Scientist: The target is a bacterial DUF1569 domain-containing protein.

Target sequence: MKRTILNKELWYSFIAIVKYIPKAIITPQVDGMLFYTPQKQAEFRARVQSITPDSRRVWGTMSVAQMIHHLSLSLGGALGYFTLFDESYWLSRTLFKWILVDFFPEQPKGLRMPLNFIIPHDQSFDFGMEKNLLLDILEKAWATPTEDWGPHPMFGKMSSKQWGKLALIHVDYHLRQFNA

Starting minibinder sequence: MTEEEKKLERLAYEYKQIRQALYKAGKSTSKKEVNKEFMKQLNMTDEEFKKLKKFLLKDYGFRPDD

Backbone model:
């Protein structure tokens, strides 16, 4: 219990949550079920397909290939593409899931990446292979009933609406990070 | 971020990659098997691995052998 509060990832995440609360109140809500509509499927497919090795980064420090890999990790664990560590605990599966997934209408800037999503700054990836992998993961996500998805490594079991909201927010956030 | 922290971050990433490789090969991803393969591939001593385990617990609250 004490050890969990002292780790760096939790401290930075807590600070980011508190700083975002005012903006969360004024930002329009997102319906997670939209992620599964044909319109959003076509939109996200086209946006990912539009990314090139030369796509310009608007904010943050990741390369475009690192960003694509990060998105693959965020959905791919639950869909069987990656074996991720269970990093969840009682509060992350309850209170923090409610705040970050159900309540917040967008991803706060400044959240620290948990261990499952660590990418060293100098890590390179094959852009073409990573782009194809992300597209495959998205098609798998849209083709697989959410009751068949595995748990989120931090939030545990999630509903269709929760998965859809997390995917909408997180994929949109990082695509915008590269003008896509 | 110190040079030591950068090295430990790289090692943590390599640990994940080795676990993923075992997973994709249909092999056991038990902590014992992953630790054995990781130390073998990186020519890592038990003392070096102890240092990585302390870093993971301190900075991420994670225990690779649990």
């Amino acid at each position: 219990m004490k050890r969990t509060i002292l780790n760096k990832e939790l401290w930075y995440s807590f600070i980011a949550i508190v700083k975002y609360i005012p903006k969360a109140i004024i930002t329009p809500q997102v319906d997670g079920m939209l992620f599964y509509t044909p319109q959003k499927q076509a939109e996200f497919r086209a946006r990912v397909q539009s990314i090139t090795p030369d796509s310009r980064r608007v904010w943050g420090t990741m390369s475009v290939a690192q960003m694509i890999h990060h998105l693959s990790l965020s959905l791919g664990g639950a869909l069987g593409y990656f074996t991720l560590f269970d990093e969840s605990y009682w509060l992350s599966r309850t209170l923090f899931k409610w705040i970050l997934v159900d309540f917040f209408p967008e991803q706060p800037k400044g959240l620290r990446m948990p261990l499952n999503f660590i990418i060293p700054h100098d890590q390179s990836f094959d852009f073409g292979m990573e782009k194809n992998l992300l597209l495959d993961i998205l098609e798998k996500a849209w083709a697989t009933p959410t009751e068949d998805w595995g748990p989120h490594p931090m939030f545990g079991k999630m509903s269709s609406k929760q998965w859809g909201k997390l995917a909408l927010i997180h994929v949109d956030y990082h695509l915008r990070q590269f003008n896509a | 971020m110190t040079e030591e922290e950068k090295k430990l971050e790289r090692l943590a990433y390599e640990y994940k990659q080795i676990r993923q490789a075992l997973y994709k090969a249909g092999k056991s991803t038990s902590k014992k098997e992953v630790n054995k393969e990781f130390m073998k591939q990186l020519n890592m001593t038990d003392e070096e691995f102890k240092k990585l385990k302390k870093f993971l617990l301190k900075d991420y609250g994670f225990r690779p052998d649990d």

Colleague: Every structure and binding outcome here is computed, not measured.

Scientist: With Q20W and F62L in the binder, would the complex be more or less stable?

Colleague: Far less stable, the prediction says. Binder Gln20 originally hydrogen-bonds to the backbone of target Tyr81 and Thr83, while binder Phe62 rests against target Phe85 and Leu115. The variant cannot be placed reliably, and neither mutation can be blamed alone.

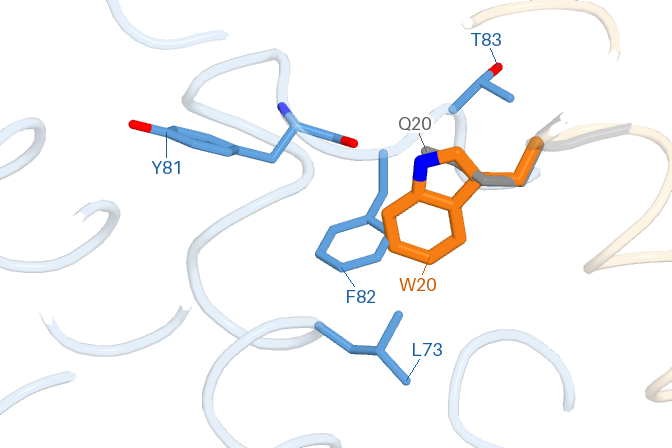
Q20W overlaid on the earlier pose near target Tyr81, Phe82 and Thr83, with the old side chain gray, the new one orange and target residues blue. Dashes in these pictures mark polar contacts in a single prediction; the text follows the consensus of the predictions, so the two can differ.

Scientist: How would R19L with Y60L change engagement with the target?

Colleague: They weaken predicted engagement. In a different pose, binder Leu19 keeps target Phe85 but loses arginine's hydrogen bonds to target Thr83, which a hydrocarbon side chain cannot make. Binder Leu60 keeps target Ile118 but loses Leu115.

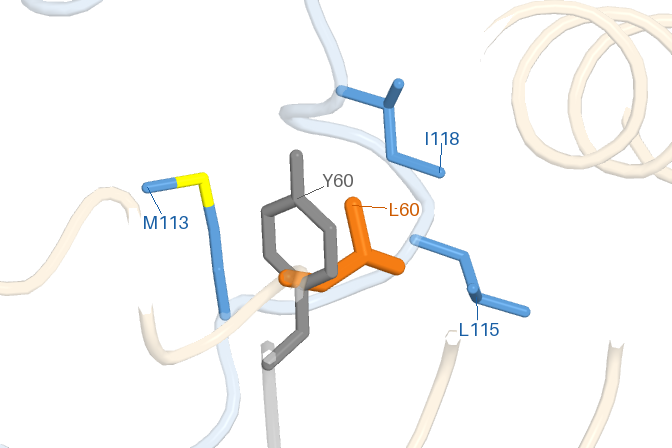
Y60L near target Met113, Leu115 and Ile118, with the old binder overlaid on the new pose.

Scientist: Which way does affinity move with E9F?

Colleague: Sharply downward, as modelled. Binder Glu9, in helix 1, lies against target Ile118. Phenylalanine leaves no dependable pose, perhaps because a bulky ring is a poor substitute for a flexible acid here.

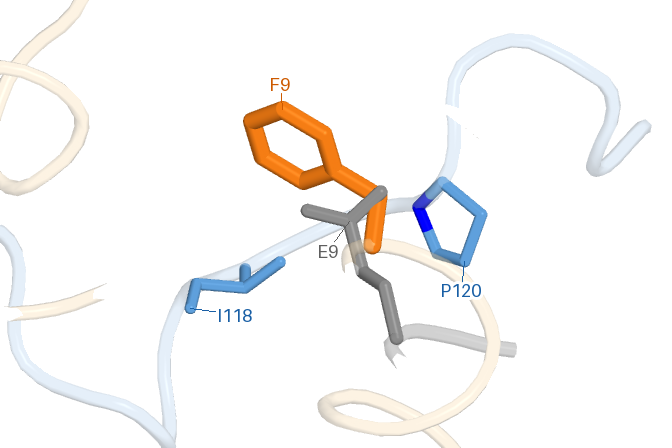
E9F beside target Ile118 and Pro120.

Scientist: Is binding lower or higher after R10T?

Colleague: Predicted binding is much lower. Binder Arg10 touches target Pro120, forms a salt bridge with Asp122 and hydrogen-bonds to Gln123. The variant's placement is uncertain, but short, neutral threonine probably cannot replace that reach and charge.

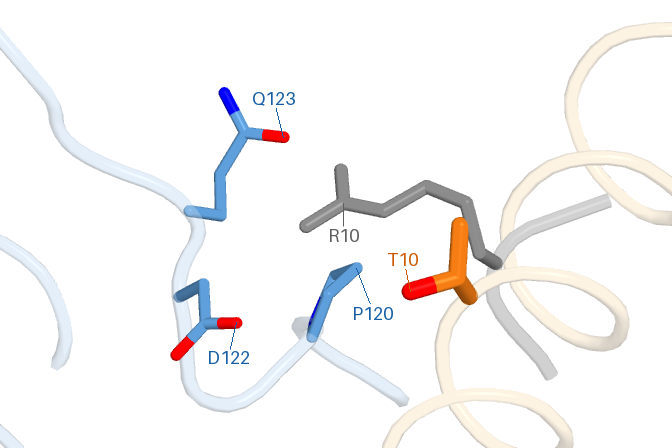
R10T beside target Pro120, Asp122 and Gln123.

Scientist: Would E9G make the complex more or less stable?

Colleague: Far less stable in the model, with no trustworthy pose. Glycine removes the side chain that meets target Ile118 and may loosen the helix. The starting sequence remains the best design so far.

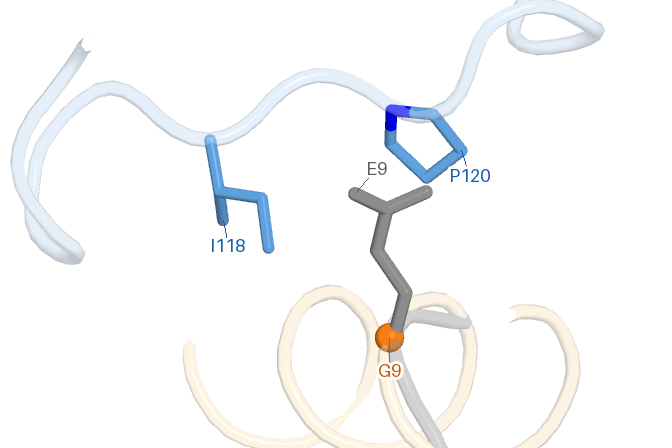
E9G overlaid on the earlier pose near target Ile118 and Pro120.

Scientist: What do Y15F and F62Y do to engagement?

Colleague: They strengthen modelled engagement, and both carry forward. The pose shifts: binder residue 15, losing its hydroxyl, moves from target Phe85 to Leu115, while binder loop residue 62, gaining one, keeps only Leu115. Binder Glu9 leaves target Ile118 for Pro120 and a hydrogen bond to the His121 backbone. The benefit may come from this broader rearrangement.

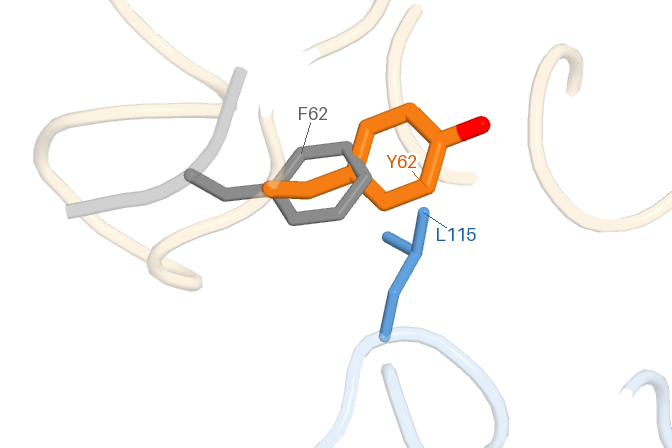
F62Y beside target Leu115, with the old binder overlaid on the new pose.

Scientist: Where does affinity go with K16V and D59N?

Colleague: Upward, by prediction, making this the best design so far. Binder Lys16 contacts target Phe85, Leu115, Asn116 and Ile118; valine keeps Leu115 and Ile118. Binder residue 59 only grazes target Arg112 either way. A compact nonpolar side chain plausibly suits the greasy patch, though the mutations' effects are not separated.

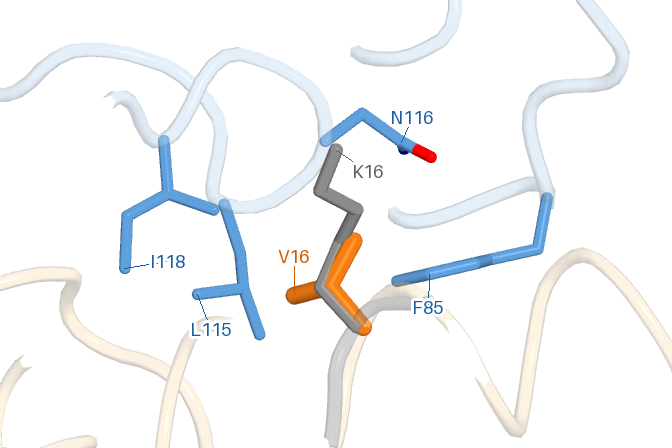
K16V among target Phe85, Leu115, Asn116 and Ile118.

Scientist: Is binding lower or higher with V16K and Q20N?

Colleague: Neither; predicted binding is essentially the same, so neither is kept. Binder Lys16 regains target Asn116. Binder Asn20 preserves glutamine's hydrogen bond to that residue and adds others to the target backbone at Thr83 and Phe85. These might offset a cost of restoring lysine.

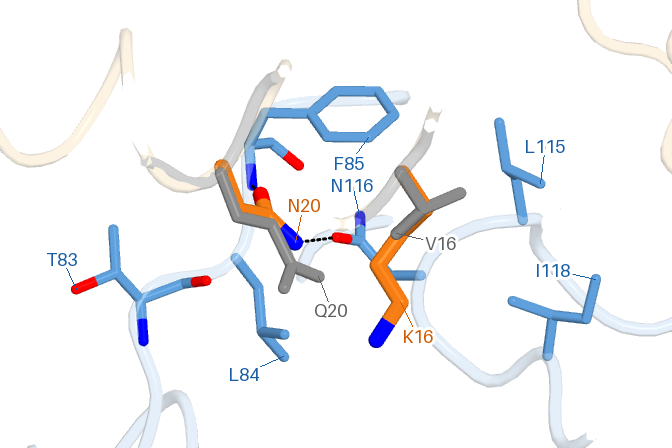
Q20N and V16K near target Thr83, Phe85, Leu115 and Asn116.

Scientist: Would the complex be more or less stable with R19Y and Y60H?

Colleague: Less stable, as computed. Binder residue 19 touches target Phe85 before and after. In helix 3, binder Tyr60 lies against target Met113, Leu115 and Ile118; histidine trades the Met113 packing for a backbone hydrogen bond. Its smaller, more polar ring may cover this patch less well.

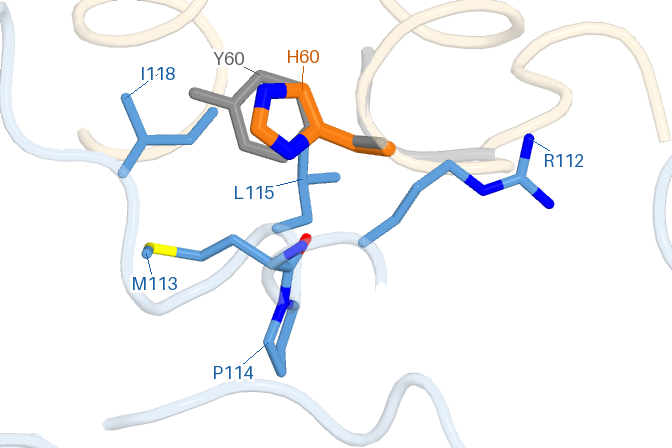
Y60H near target Met113, Leu115 and Ile118.

Scientist: How does engagement respond to E9D and R63K?

Colleague: It is predicted to weaken. Binder Asp9 retains glutamate's contacts with target Pro120 and His121 but sits near target Asp122. Binder residue 63 goes from brushing the target's Glu9 to approaching its Arg3. Both mutations thus bring like charges together, a possible cause.

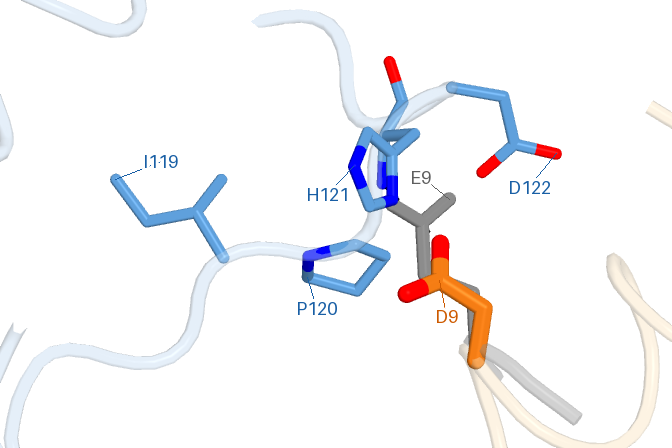
E9D near target Pro120, His121 and Asp122.

Scientist: Which direction does affinity take with K24Q and K58D?

Colleague: Computed affinity stays about level, and neither is adopted. Binder residue 24 touches target Thr83 either way. Binder residue 58 loses its backbone hydrogen bond to target Arg112 and only skims target Lys8, suggesting that bond is dispensable.

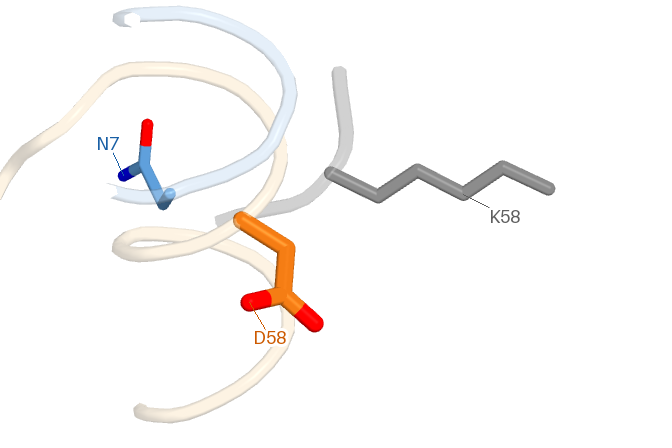
K58D near target Asn7.

Scientist: Does L57F leave binding lower or higher?

Colleague: About the same in the prediction, so leucine stays. Binder Leu57 scarcely reaches target Arg112, and phenylalanine finds no lasting partner, so the extra nonpolar surface seems unused.

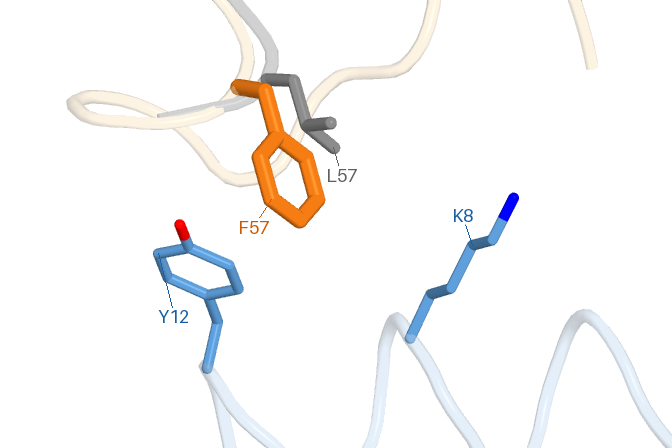
L57F with target Lys8 and Tyr12.

Scientist: With R19Y alone, is the complex more or less stable?

Colleague: More stable, the model says, and this becomes the best design so far. Both side chains contact target Phe85, but tyrosine may pair better with that aromatic ring. This also points to Y60H as the liability in the earlier pairing.

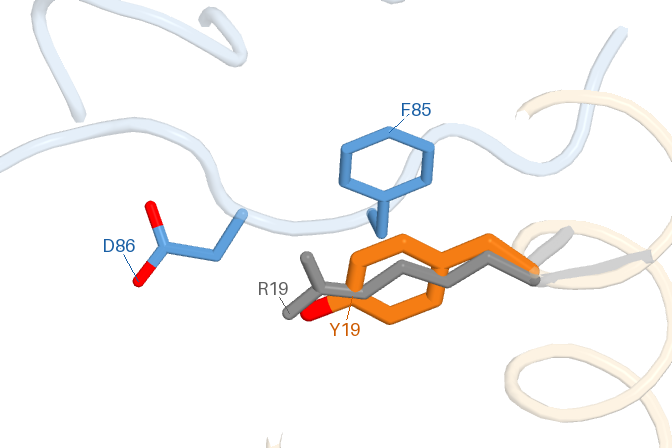
R19Y beside target Phe85 and Asp86.

Scientist: How would Y19M and K24T affect engagement?

Colleague: They are expected to weaken it. Binder Met19 still meets target Phe85, while binder Thr24 replaces lysine's packing against target Thr83 with a hydrogen bond. Losing the aromatic pairing may hurt, though either mutation could be responsible.

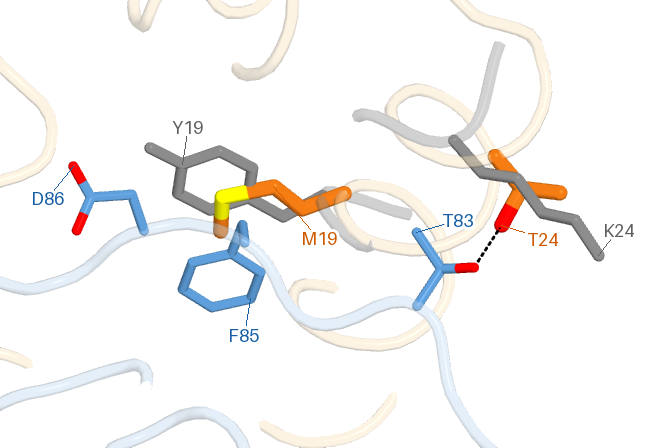
Y19M and K24T near target Thr83, Phe85 and Asp86.

Scientist: Which way do V16K and L57K move affinity?

Colleague: Steeply downward, by prediction. Binder residue 16 exchanges target Ile118 for Asn116. Binder Leu57, by now against the target's Glu9, becomes a lysine near target Lys8. Since V16K is tolerated alongside Q20N, either this repulsion or the absence of compensation from binder Asn20 could matter.

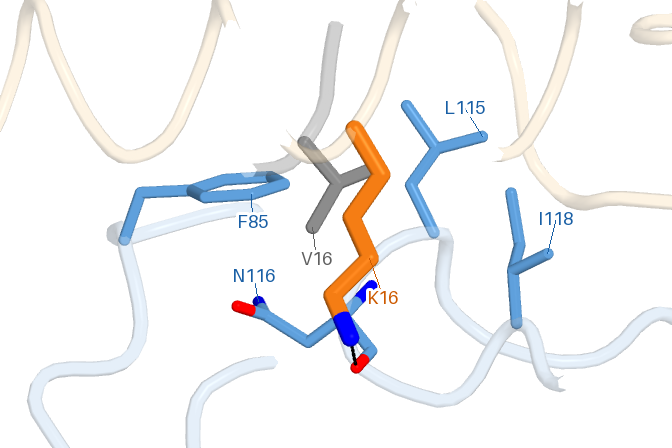
V16K among target Phe85, Leu115, Asn116 and Ile118.

Scientist: Is binding lower or higher after Y23R and Y62L?

Colleague: Lower, as modelled. Binder Tyr23 spans target Thr83, Leu84 and Phe85; arginine swaps the Leu84 packing for a backbone hydrogen bond. Binder Leu62 still touches target Leu115. The rings may supply broad surfaces that their replacements cannot match.

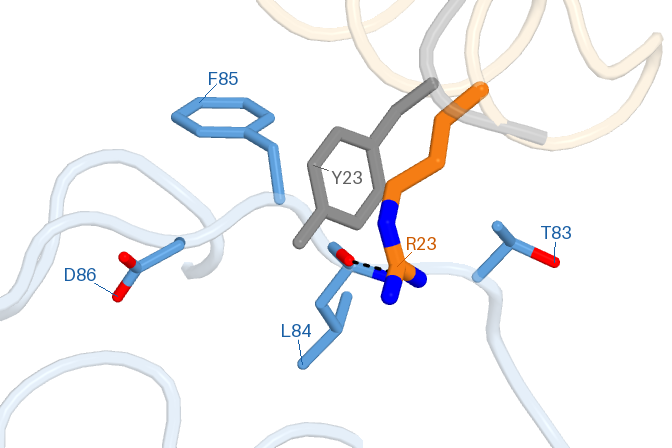
Y23R beside target Thr83, Leu84 and Phe85.

Scientist: Would A12L with Y19F give a more or less stable complex?

Colleague: A far less stable one is predicted, with no reliable placement. Binder Ala12 lightly touches target Ile118, so leucine might crowd the interface. Binder Tyr19, against target Phe85, also loses its hydroxyl, leaving the cause unresolved.

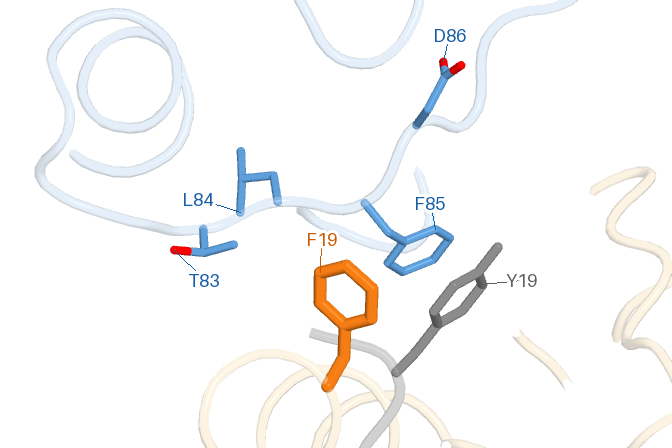
Y19F near target Thr83, Leu84, Phe85 and Asp86.

Scientist: How would A12E change engagement?

Colleague: It greatly weakens predicted engagement, and no convincing pose emerges. Glutamate adds bulk and charge where alanine skirts the nonpolar target Ile118. Both variants at this position are consistent with limited room.

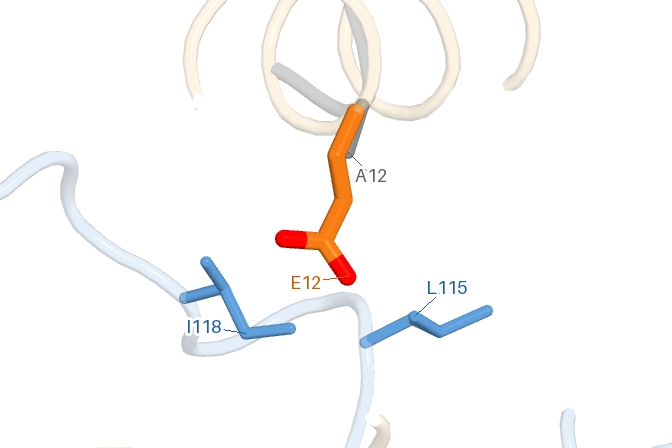
A12E near target Leu115 and Ile118.

Scientist: Which design is best overall?

Colleague: The one carrying Y15F, K16V, R19Y, D59N and F62Y. Its interface is confidently modelled, and its predicted binding is far better than at the start.

Final sequence: MTEEEKKLERLAYEFVQIYQALYKAGKSTSKKEVNKEFMKQLNMTDEEFKKLKKFLLKNYGYRPDD

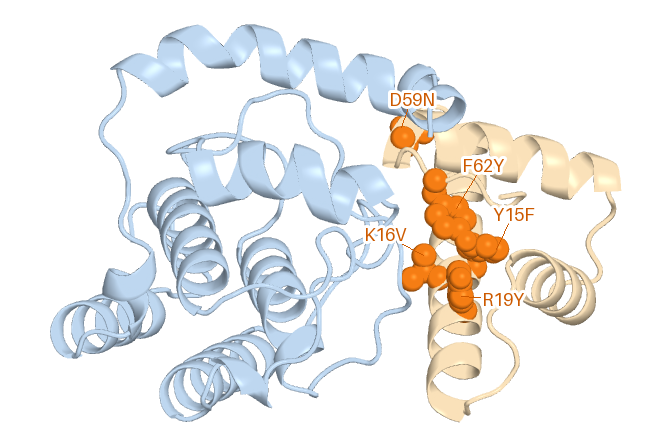
The final complex, with the target pale blue, the binder pale orange and side chains that differ from the start as orange spheres.

Scientist: What does this target want from a binder?

Colleague: The predictions favor nonpolar cover over target Phe85, Leu115 and Ile118. The binder supplies it through compact Val16 and aromatic rings: Tyr19 and Tyr23 over target Phe85, Phe15, Tyr60 and Tyr62 around target Leu115, and Tyr13 against target Ile118. Of these, only Tyr19 has a benefit shown by a single mutation.

They also favor long polar side chains alongside: binder Glu9 bonding to target His121, and binder Arg10 to target Asp122 and Gln123. An amide at binder position 20 reaches target Asn116, and binder position 12 seems best kept small.

The predictions argue against replacing binder Glu9 or Arg10 and against shrinking Tyr60. More tentatively, since those mutations come in pairs, they disfavor removing the rings at binder positions 23 and 62 or placing like charges together across the interface.